Biochemist: The target is a DUF2599 domain-containing protein from Pseudomonas.

Target sequence: MGIGKAILFCSALVFVSANASSDDQPQANAAATPRFDFVTPACDRYFLSAIWRFDTGPKLWSLSLVPTPCTRSLRGQRTSTGLAIDEVIRDQSGNVHWLEGNNTRGMRDQIICHLDKLTTKDTWNVEPGRPDVGYEETVKRDCNP

Starting binder: SEDQEELRENIIKGLELVEEAMAQPVATDEERKKLRKMLRELRKLLKNPNDKEKFKKIIRRYRKVLERVEARAAAAAA

This is the structural model for those sequences.
């Protein structure tokens, strides 16, 4: 069984600075480590749904996200916000509309903007076809640059 | 650069998307022929990933073929 299957990586990012499980205290009280799965997720799941639709207003393909209540409570918690965005990228960045837009940085900024500024909207709509203008300008344009 | 690295990763995801579509039993021979062209175009771009607009144009050119194969696969699974 010669194997060397996909061993990768995972250790790299988080381990670098993360919490080396260095103490006898239980980090374990939260459990798990490796790592980043336990980077201590704030939520079991960040979005209830993620649906692509063509929005005839701006004439752009839009990813309509419905956040969980847990995700809506994350405002101001930047590590946990990163985990919510990682879930979206993992699940959606291979979609043909995401790839055609080729704008993961802009998508990240739109999602963060909704989490920070439009937290209570029922659906957070984000469009890869919008320009990549940075977070500050994204916020000035009401999350729709 | 960071932009080149992001583009490289997206081209790789595009290659994966095409390979998955070509692997569908329901894909027709004509569709597979078009998807092989898409693979060649993406592989060529991957050698020097510096043309984001060309990547977007390739995805746009073949989007309908990808959507047709996916829809047929979904219908067959129902």
């Amino acid at each position: 069984m010669g194997i060397g299957k996909a061993i990768l990586f995972c250790s790299a990012l988080v381990f670098v600075s993360a919490n080396a499980s260095s103490d006898d205290q239980p980090q374990a009280n939260a459990a798990a480590t490796p790592r980043f799965d336990f980077v201590t997720p704030a939520c079991d799941r960040y979005f209830l749904s993620a649906i692509w639709r063509f929005d005839t207003g701006p004439k752009l393909w839009s990813l309509s996200l419905v956040p969980t209540p847990c995700t809506r409570s994350l405002r101001g918690q930047r590590t946990s916000t990163g985990l919510a965005i990682d879930e979206v990228i993992r699940d959606q960045s291979g979609n043909v509309h995401w790839l055609e837009g080729n704008n993961t940085r802009g998508m990240r900024d739109q999602i963060i903007c909704h989490l920070d500024k439009l937290t209570t909207k029922d659906t957070w709509n984000v469009e890869p076809g919008r320009p990549d203008v940075g977070y500050e300008e994204t916020v000035k344009r009401d999350c729709n640059p | 650069s960071e932009d080149q690295e992001e583009l490289r990763e997206n081209i790789i995801k595009g290659l994966e998307l095409v390979e998955e579509a070509m692997a569908q039993p329901v894909a027709t021979d004509e569709e597979r022929k078009k998807l092989r062209k898409m693979l060649r175009e993406l592989r060529k771009l991957l050698k020097n990933p510096n043309d984001k607009e060309k990547f977007k144009k390739i995805i746009r050119r073949y989007r309908k073929v990808l959507e047709r194969v996916e829809a047929r696969a979904a219908a067959a699974a129902a």

Structural biologist: Every structure and binding effect here is a computed prediction, and nothing is measured.

Biochemist: The first candidate is D3Q/L7T, in the binder's helix 1. Asp3 forms a salt bridge with target Arg105, and Leu7 grazes target Asn102. What happens?

Structural biologist: It ranks worse, so the starting binder remains the working design. Gln3 and Thr7 only brush those partners. Losing the charge pair is the likeliest cost.

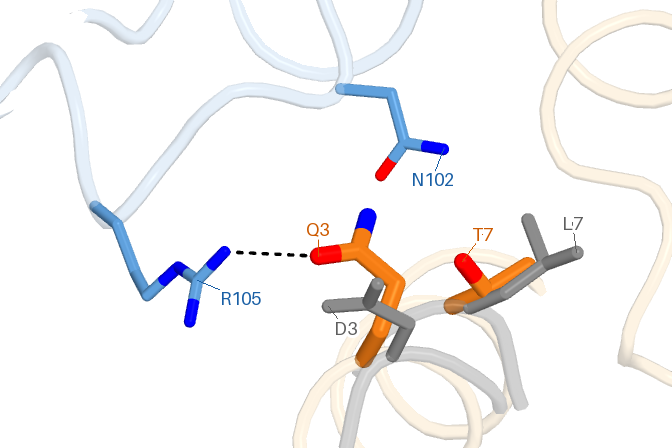
D3Q/L7T near target Asn102 and Arg105, with old side chains gray, new ones orange and target residues blue. Each close-up shows one of several predicted models, with close polar atoms joined by dashes; a bond that most other predictions lack is treated as absent in the text.

Biochemist: What about E6R/L66M? Glu6 lightly touches target Thr104 and Arg105, while Leu66, in helix 3, grazes target Val96.

Structural biologist: It is predicted to be neutral and isn't kept. Arg6 sits near the like-charged Arg105, and Met66 has no stable partner. The binder shifts, losing some contact with target Asn102 but bringing its Tyr62 onto Val96, which may compensate.

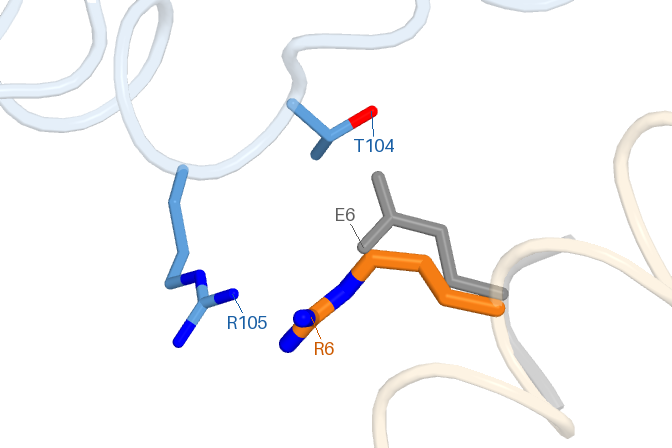
E6R near target Thr104 and Arg105.

Biochemist: K56Y/R63D changes helix 3. Lys56 rests against target Asn102, and Arg63 lies on target Val96 while pairing with Glu100.

Structural biologist: That is a large predicted loss, with no reliable binding arrangement. Aspartate would face Glu100 with the same charge, a plausible cause, though Tyr56 may contribute.

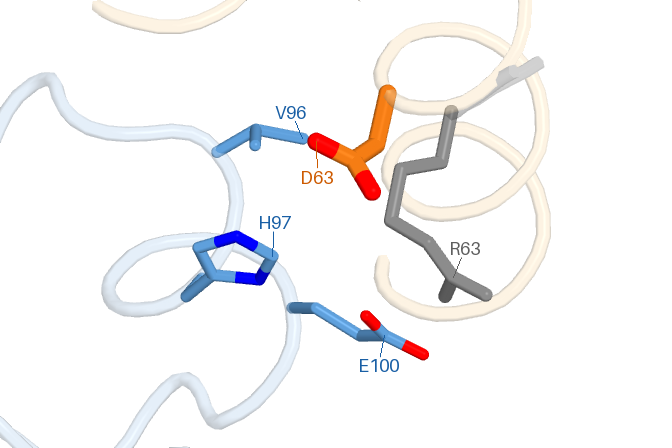
R63D with target Val96, His97 and Glu100.

Biochemist: And E2R/E16K/K57A? None of these residues, two in helix 1 and one in helix 3, touches the target consistently.

Structural biologist: It ranks better and becomes the working design. The new residues make no lasting contacts either, so the interface doesn't explain the gain. The binder's more positive overall charge might matter.

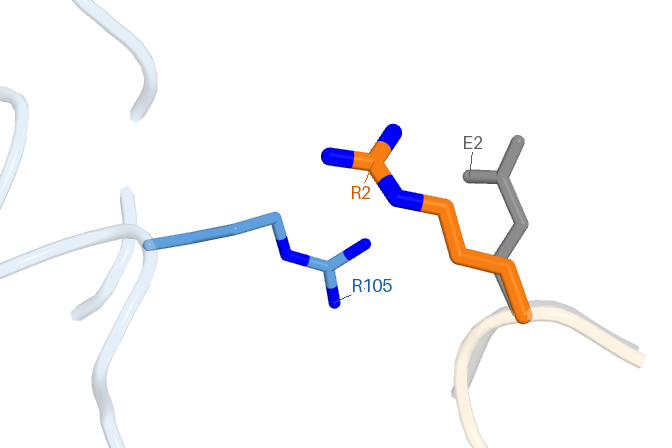
E2R with target Arg105.

Biochemist: How does L17N/R63S fare? Leu17, in helix 1, meets target Val96. Arg63 now covers target Val96 and His97 and bridges to Glu100.

Structural biologist: It scores far below the working design, and its placement is uncertain. Small polar side chains probably leave Val96 uncovered and Glu100 without its partner.

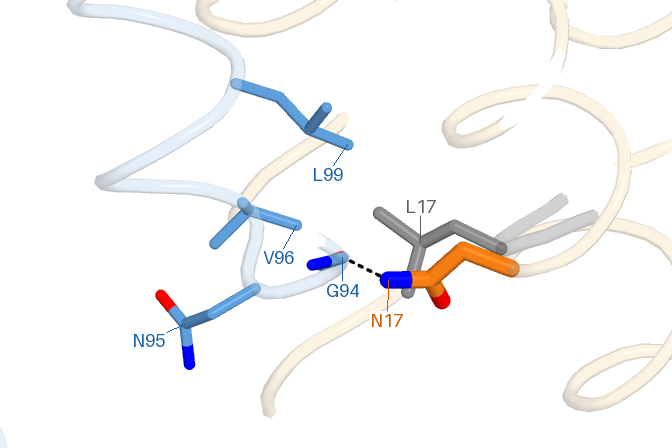
L17N with target Gly94, Asn95, Val96 and Leu99.

Biochemist: Take L7S/F55Y/E67W. Leu7 skims target Asn102. In helix 3, Phe55 lies against target Leu99 and Asn102, and Glu67 hydrogen-bonds to target His97.

Structural biologist: The set is expected to hurt badly, and no dependable pose emerges. Tryptophan cannot accept Glu67's hydrogen bond, and tyrosine brings a hydroxyl to a greasy contact, but their effects can't be separated.

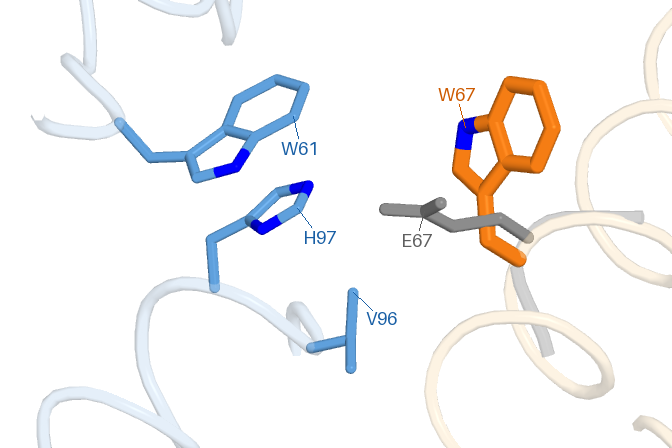
E67W with target Trp61, Val96 and His97.

Biochemist: In R2S/R60V, Arg2 has no regular partner, and Arg60, in helix 3, leans on target Glu100.

Structural biologist: It ranks far worse. Ser2 stays free and Val60 still reaches Glu100, but binder Lys52, Phe55 and Lys56 stop packing against target Asn102. A long, positive side chain probably suits that acidic neighbor better than valine.

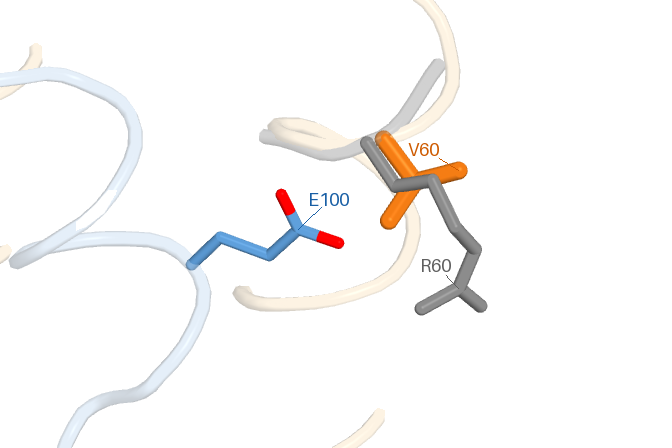
R60V beside target Glu100.

Biochemist: What if leucine goes in twice, as F55L/R60L? Phe55 covers target Leu99 and Asn102, and Arg60 meets Glu100.

Structural biologist: That is predicted to be strongly deleterious, leaving no trustworthy pose. Leucine offers less surface than the ring and no charge for Glu100, so either substitution could be responsible.

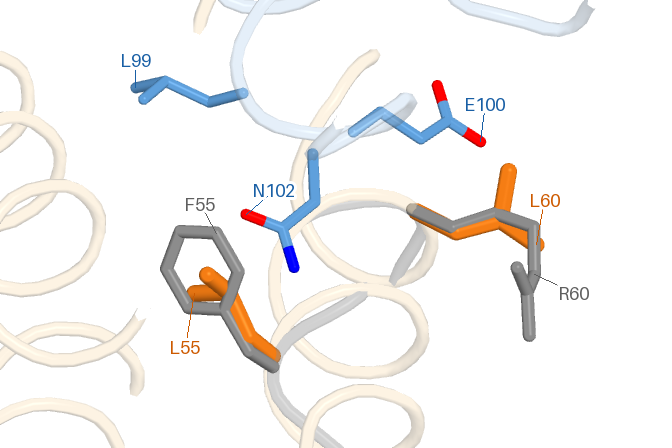
F55L/R60L with target Leu99, Glu100 and Asn102.

Biochemist: G14Y/K56A adds bulk in helix 1 and trims helix 3. Gly14 just reaches target Leu99, while Lys56 lies along target Glu100 and Asn102.

Structural biologist: The predicted loss is large, and the binder has no clear placement. Tyrosine may not fit where glycine lets Leu99 approach, and alanine gives up lysine's reach and charge.

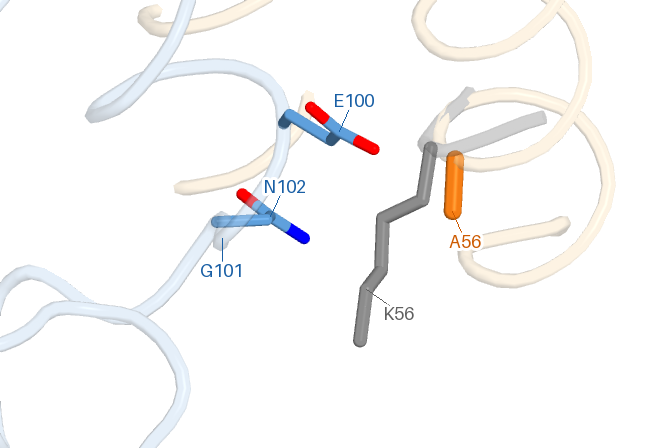
K56A with target Glu100, Gly101 and Asn102.

Biochemist: How about R2F/K13M? Arg2 is free, while Lys13, in helix 1, touches target Leu99 and hydrogen-bonds to Ser93 in a target loop.

Structural biologist: It scores far below the working design. Phe2 finds no partner. Met13 contacts target Gly94 and Leu99 but lacks lysine's amino group, so the missing Ser93 bond is a reasonable suspect.

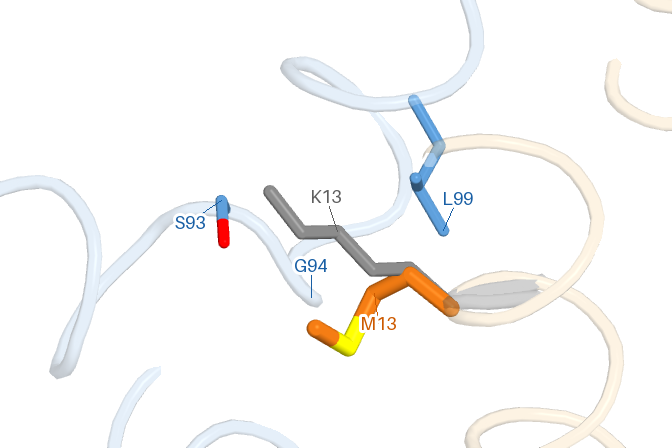
K13M with target Ser93, Gly94 and Leu99.

Biochemist: I59M/V65I keeps two helix 3 positions hydrophobic. Ile59 sits against target Leu99 and Glu100, and Val65 is off the interface.

Structural biologist: This is a predicted gain, and both enter the working design. Met59 keeps the same partners, Ile65 stays clear, and binder Glu6 gains packing and hydrogen bonds with target Thr104. Flexible methionine may let the helices settle better, though Ile65 could contribute.

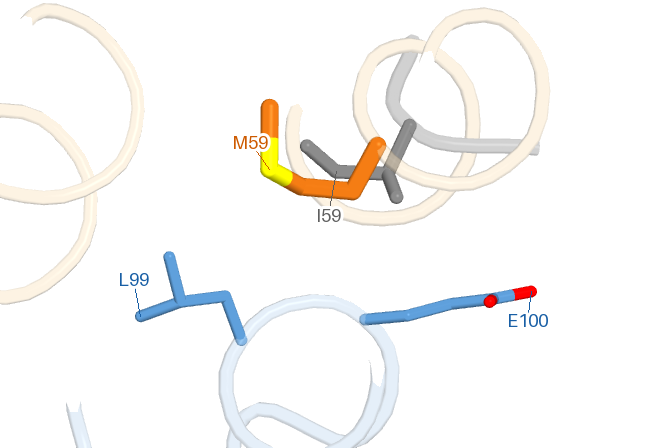
I59M against target Leu99 and Glu100.

Biochemist: With L7V/R63M, Leu7 is still grazing target Asn102, and Arg63 spans target Val96, His97 and Glu100. Is methionine enough?

Structural biologist: The pair ranks far worse. Val7 also grazes Asn102, while binder Lys56 loses it. Met63 touches Val96 and Glu100 but forms no salt bridge. Together with the aspartate and serine candidates, this suggests position 63 needs charge as well as length.

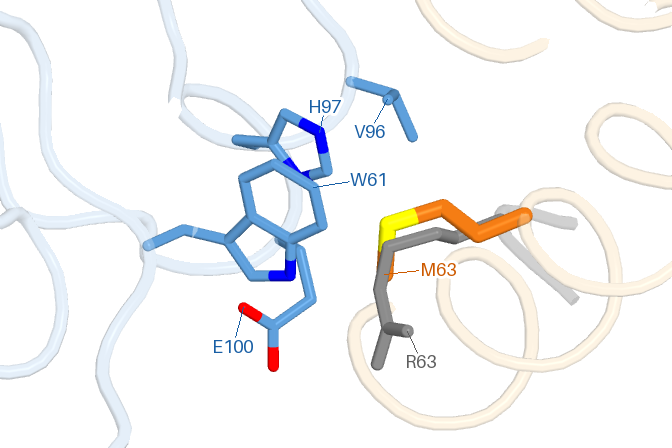
R63M with target Trp61, Val96, His97 and Glu100.

Biochemist: E20Y/F55W introduces larger aromatics. Glu20, in helix 1, has no steady partner, and Phe55 rests on target Leu99.

Structural biologist: It is expected to hurt considerably. Tyr20 stays free, while Trp55 hydrogen-bonds to Leu99's backbone and reaches target Asn102. But the binder shifts, and its Leu17 leaves target Val96 and Leu99. The bigger ring seems to disturb more than it adds.

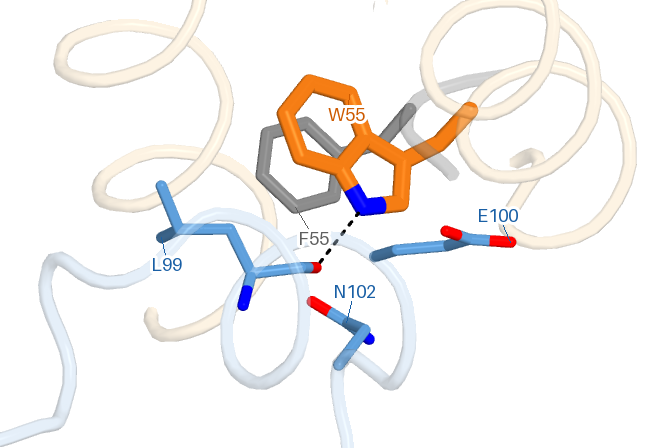
F55W with target Leu99, Glu100 and Asn102.

Biochemist: What of Q24E/M59H/A77V? Gln24, in a loop, and Ala77, ending helix 3, are off the interface. Met59 contacts target Leu99 and Glu100.

Structural biologist: It is predicted to be highly deleterious, with no convincing pose. Histidine's rigid, polar ring probably suits Leu99 less than isoleucine or methionine does.

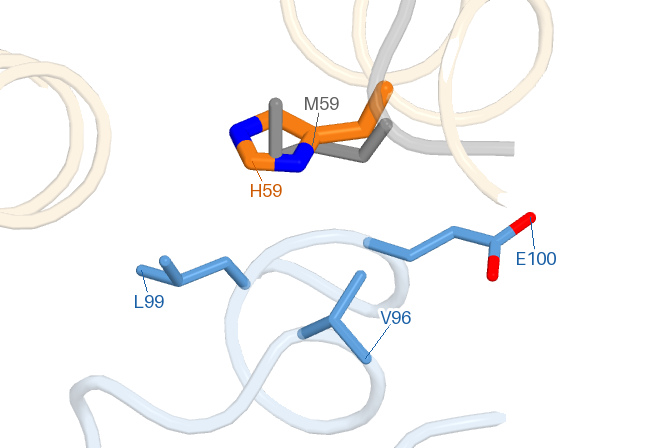
M59H with target Val96, Leu99 and Glu100.

Biochemist: Consider R2S/L7Y/L66I. Arg2 now lies near the like-charged target Arg105, Leu7 brushes target Asn102, and Leu66 brushes Val96.

Structural biologist: It ranks worse. Ser2 and Tyr7 make no stable contact. The binder shifts, with Ile66 against Val96 and Glu67 against target His97, but Asp3 loses its Arg105 bridge and Glu6 its bonds to target Thr104. That trade apparently doesn't pay.

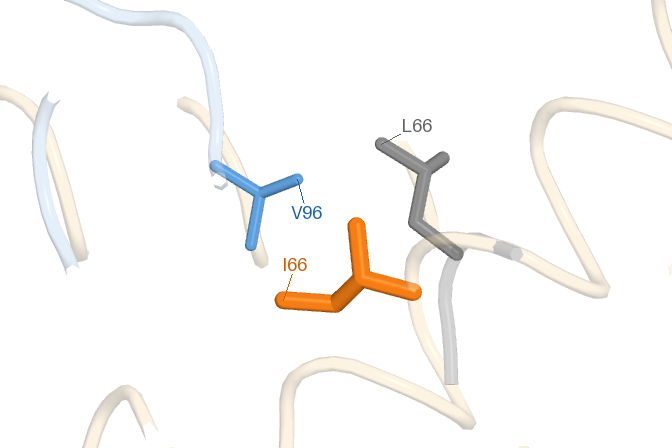
L66I beside target Val96.

Biochemist: And L17M/E20R/Y62E? Leu17 covers target Val96 and Leu99, Glu20 is free, and Tyr62, in helix 3, also meets Val96.

Structural biologist: It scores far below the working design. Met17 keeps its partners and adds target Asn95, but Arg20 and Glu62 engage nothing. Binder Glu67 bonds to target His97, while Lys56 leaves Glu100. Replacing a ring with a charge beside hydrophobic Val96 is the likeliest cost.

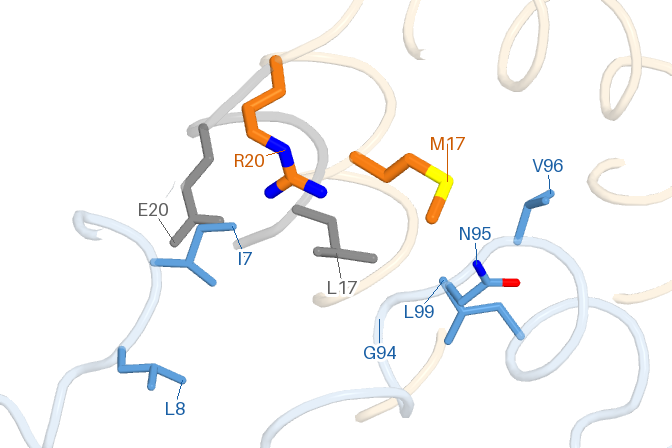
L17M/E20R with target Asn95, Val96 and Leu99.

Biochemist: In R2K/K13L, Arg2 is near target Arg105, and Lys13 touches target Leu99 and bonds to Ser93.

Structural biologist: That is a large predicted loss. Lys2 keeps the like-charge proximity, and Leu13 keeps Leu99 but not the Ser93 bond. Binder Glu6 and Lys56 also lose packing. As with methionine, hydrophobic contact alone seems insufficient at position 13.

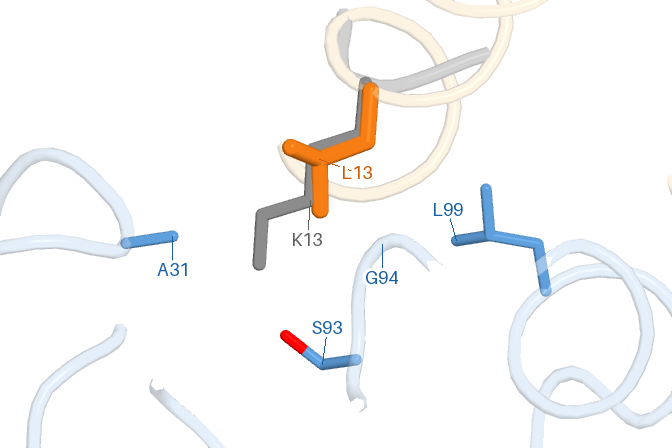
K13L with target Ser93, Gly94 and Leu99.

Biochemist: L7H/E20N changes helix 1, where Leu7 skims target Asn102 and Glu20 has no partner. How does it do?

Structural biologist: It is predicted to be beneficial and becomes the working design. His7 hydrogen-bonds to Asn102, while Asn20 stays free. Binder Asp3 packs against target Arg105, though Glu6 loses its Thr104 bonds, Leu17 leaves Leu99, and some like charges draw closer. Histidine plausibly helps by reaching the amide with a polar group, but its effect isn't isolated.

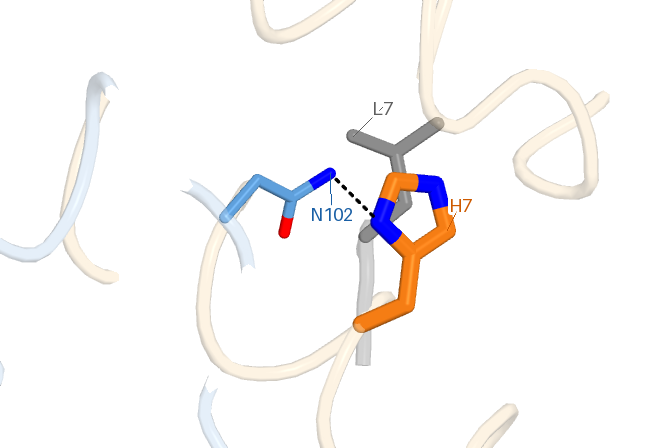
L7H beside target Asn102.

Biochemist: What about D3L/L17Q/F55M? Asp3 pairs with target Arg105 near target Asp132, Leu17 meets Val96, and Phe55 covers Leu99 and Asn102.

Structural biologist: It ranks far worse, without a credible pose. A salt bridge, a hydrophobic side chain and an aromatic ring all go at once, so no single cause stands out.

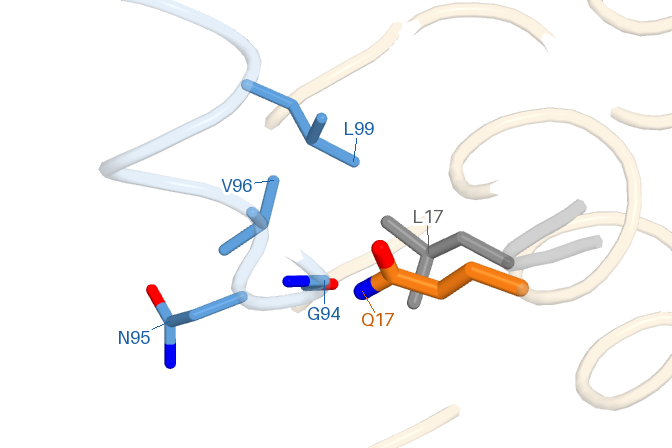
L17Q with target Gly94, Asn95, Val96 and Leu99.

Biochemist: Which design is best overall?

Structural biologist: The one carrying E2R/L7H/E16K/E20N/K57A/I59M/V65I. It ranks far better than the start, and its interface is predicted with confidence.

Final binder: SRDQEEHRENIIKGLKLVENAMAQPVATDEERKKLRKMLRELRKLLKNPNDKEKFKAIMRRYRKILERVEARAAAAAA

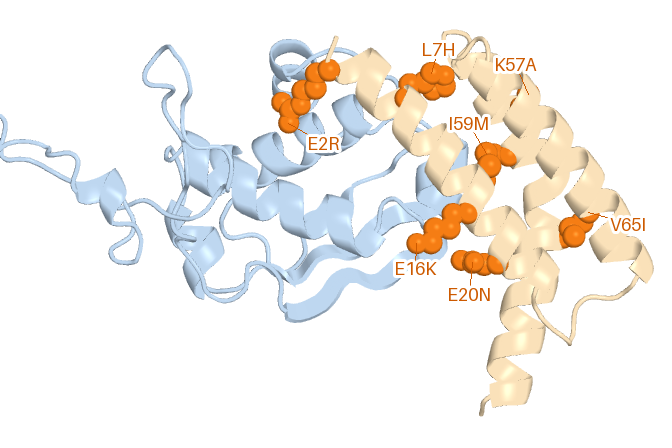
The final complex, with the target pale blue, the binder pale orange and side chains that differ from the start as orange spheres.

Biochemist: So what does this target want?

Structural biologist: The predictions favor hydrophobic cover for the target's helical Val96 and Leu99, supplied by binder Leu17, Phe55, Met59 and Leu66, with Tyr62 retained. Beside target Glu100 they favor long, positive side chains at binder positions 56, 60 and especially 63, which makes the salt bridge.

Around that center, they favor matched polar partners. Binder Lys13 bonds to target Ser93, His7 and Asn10 to Asn102, and Glu67 to His97, while binder Asp3 and Glu6 pair with target Arg105 and Arg108.

Since substitutions always come in groups, each warning is an inference. Still, the predictions argue against removing the charge at binder positions 3, 60 or 63, making 13 purely hydrophobic, putting polar residues at 17 or 59, crowding Gly14, or replacing Phe55.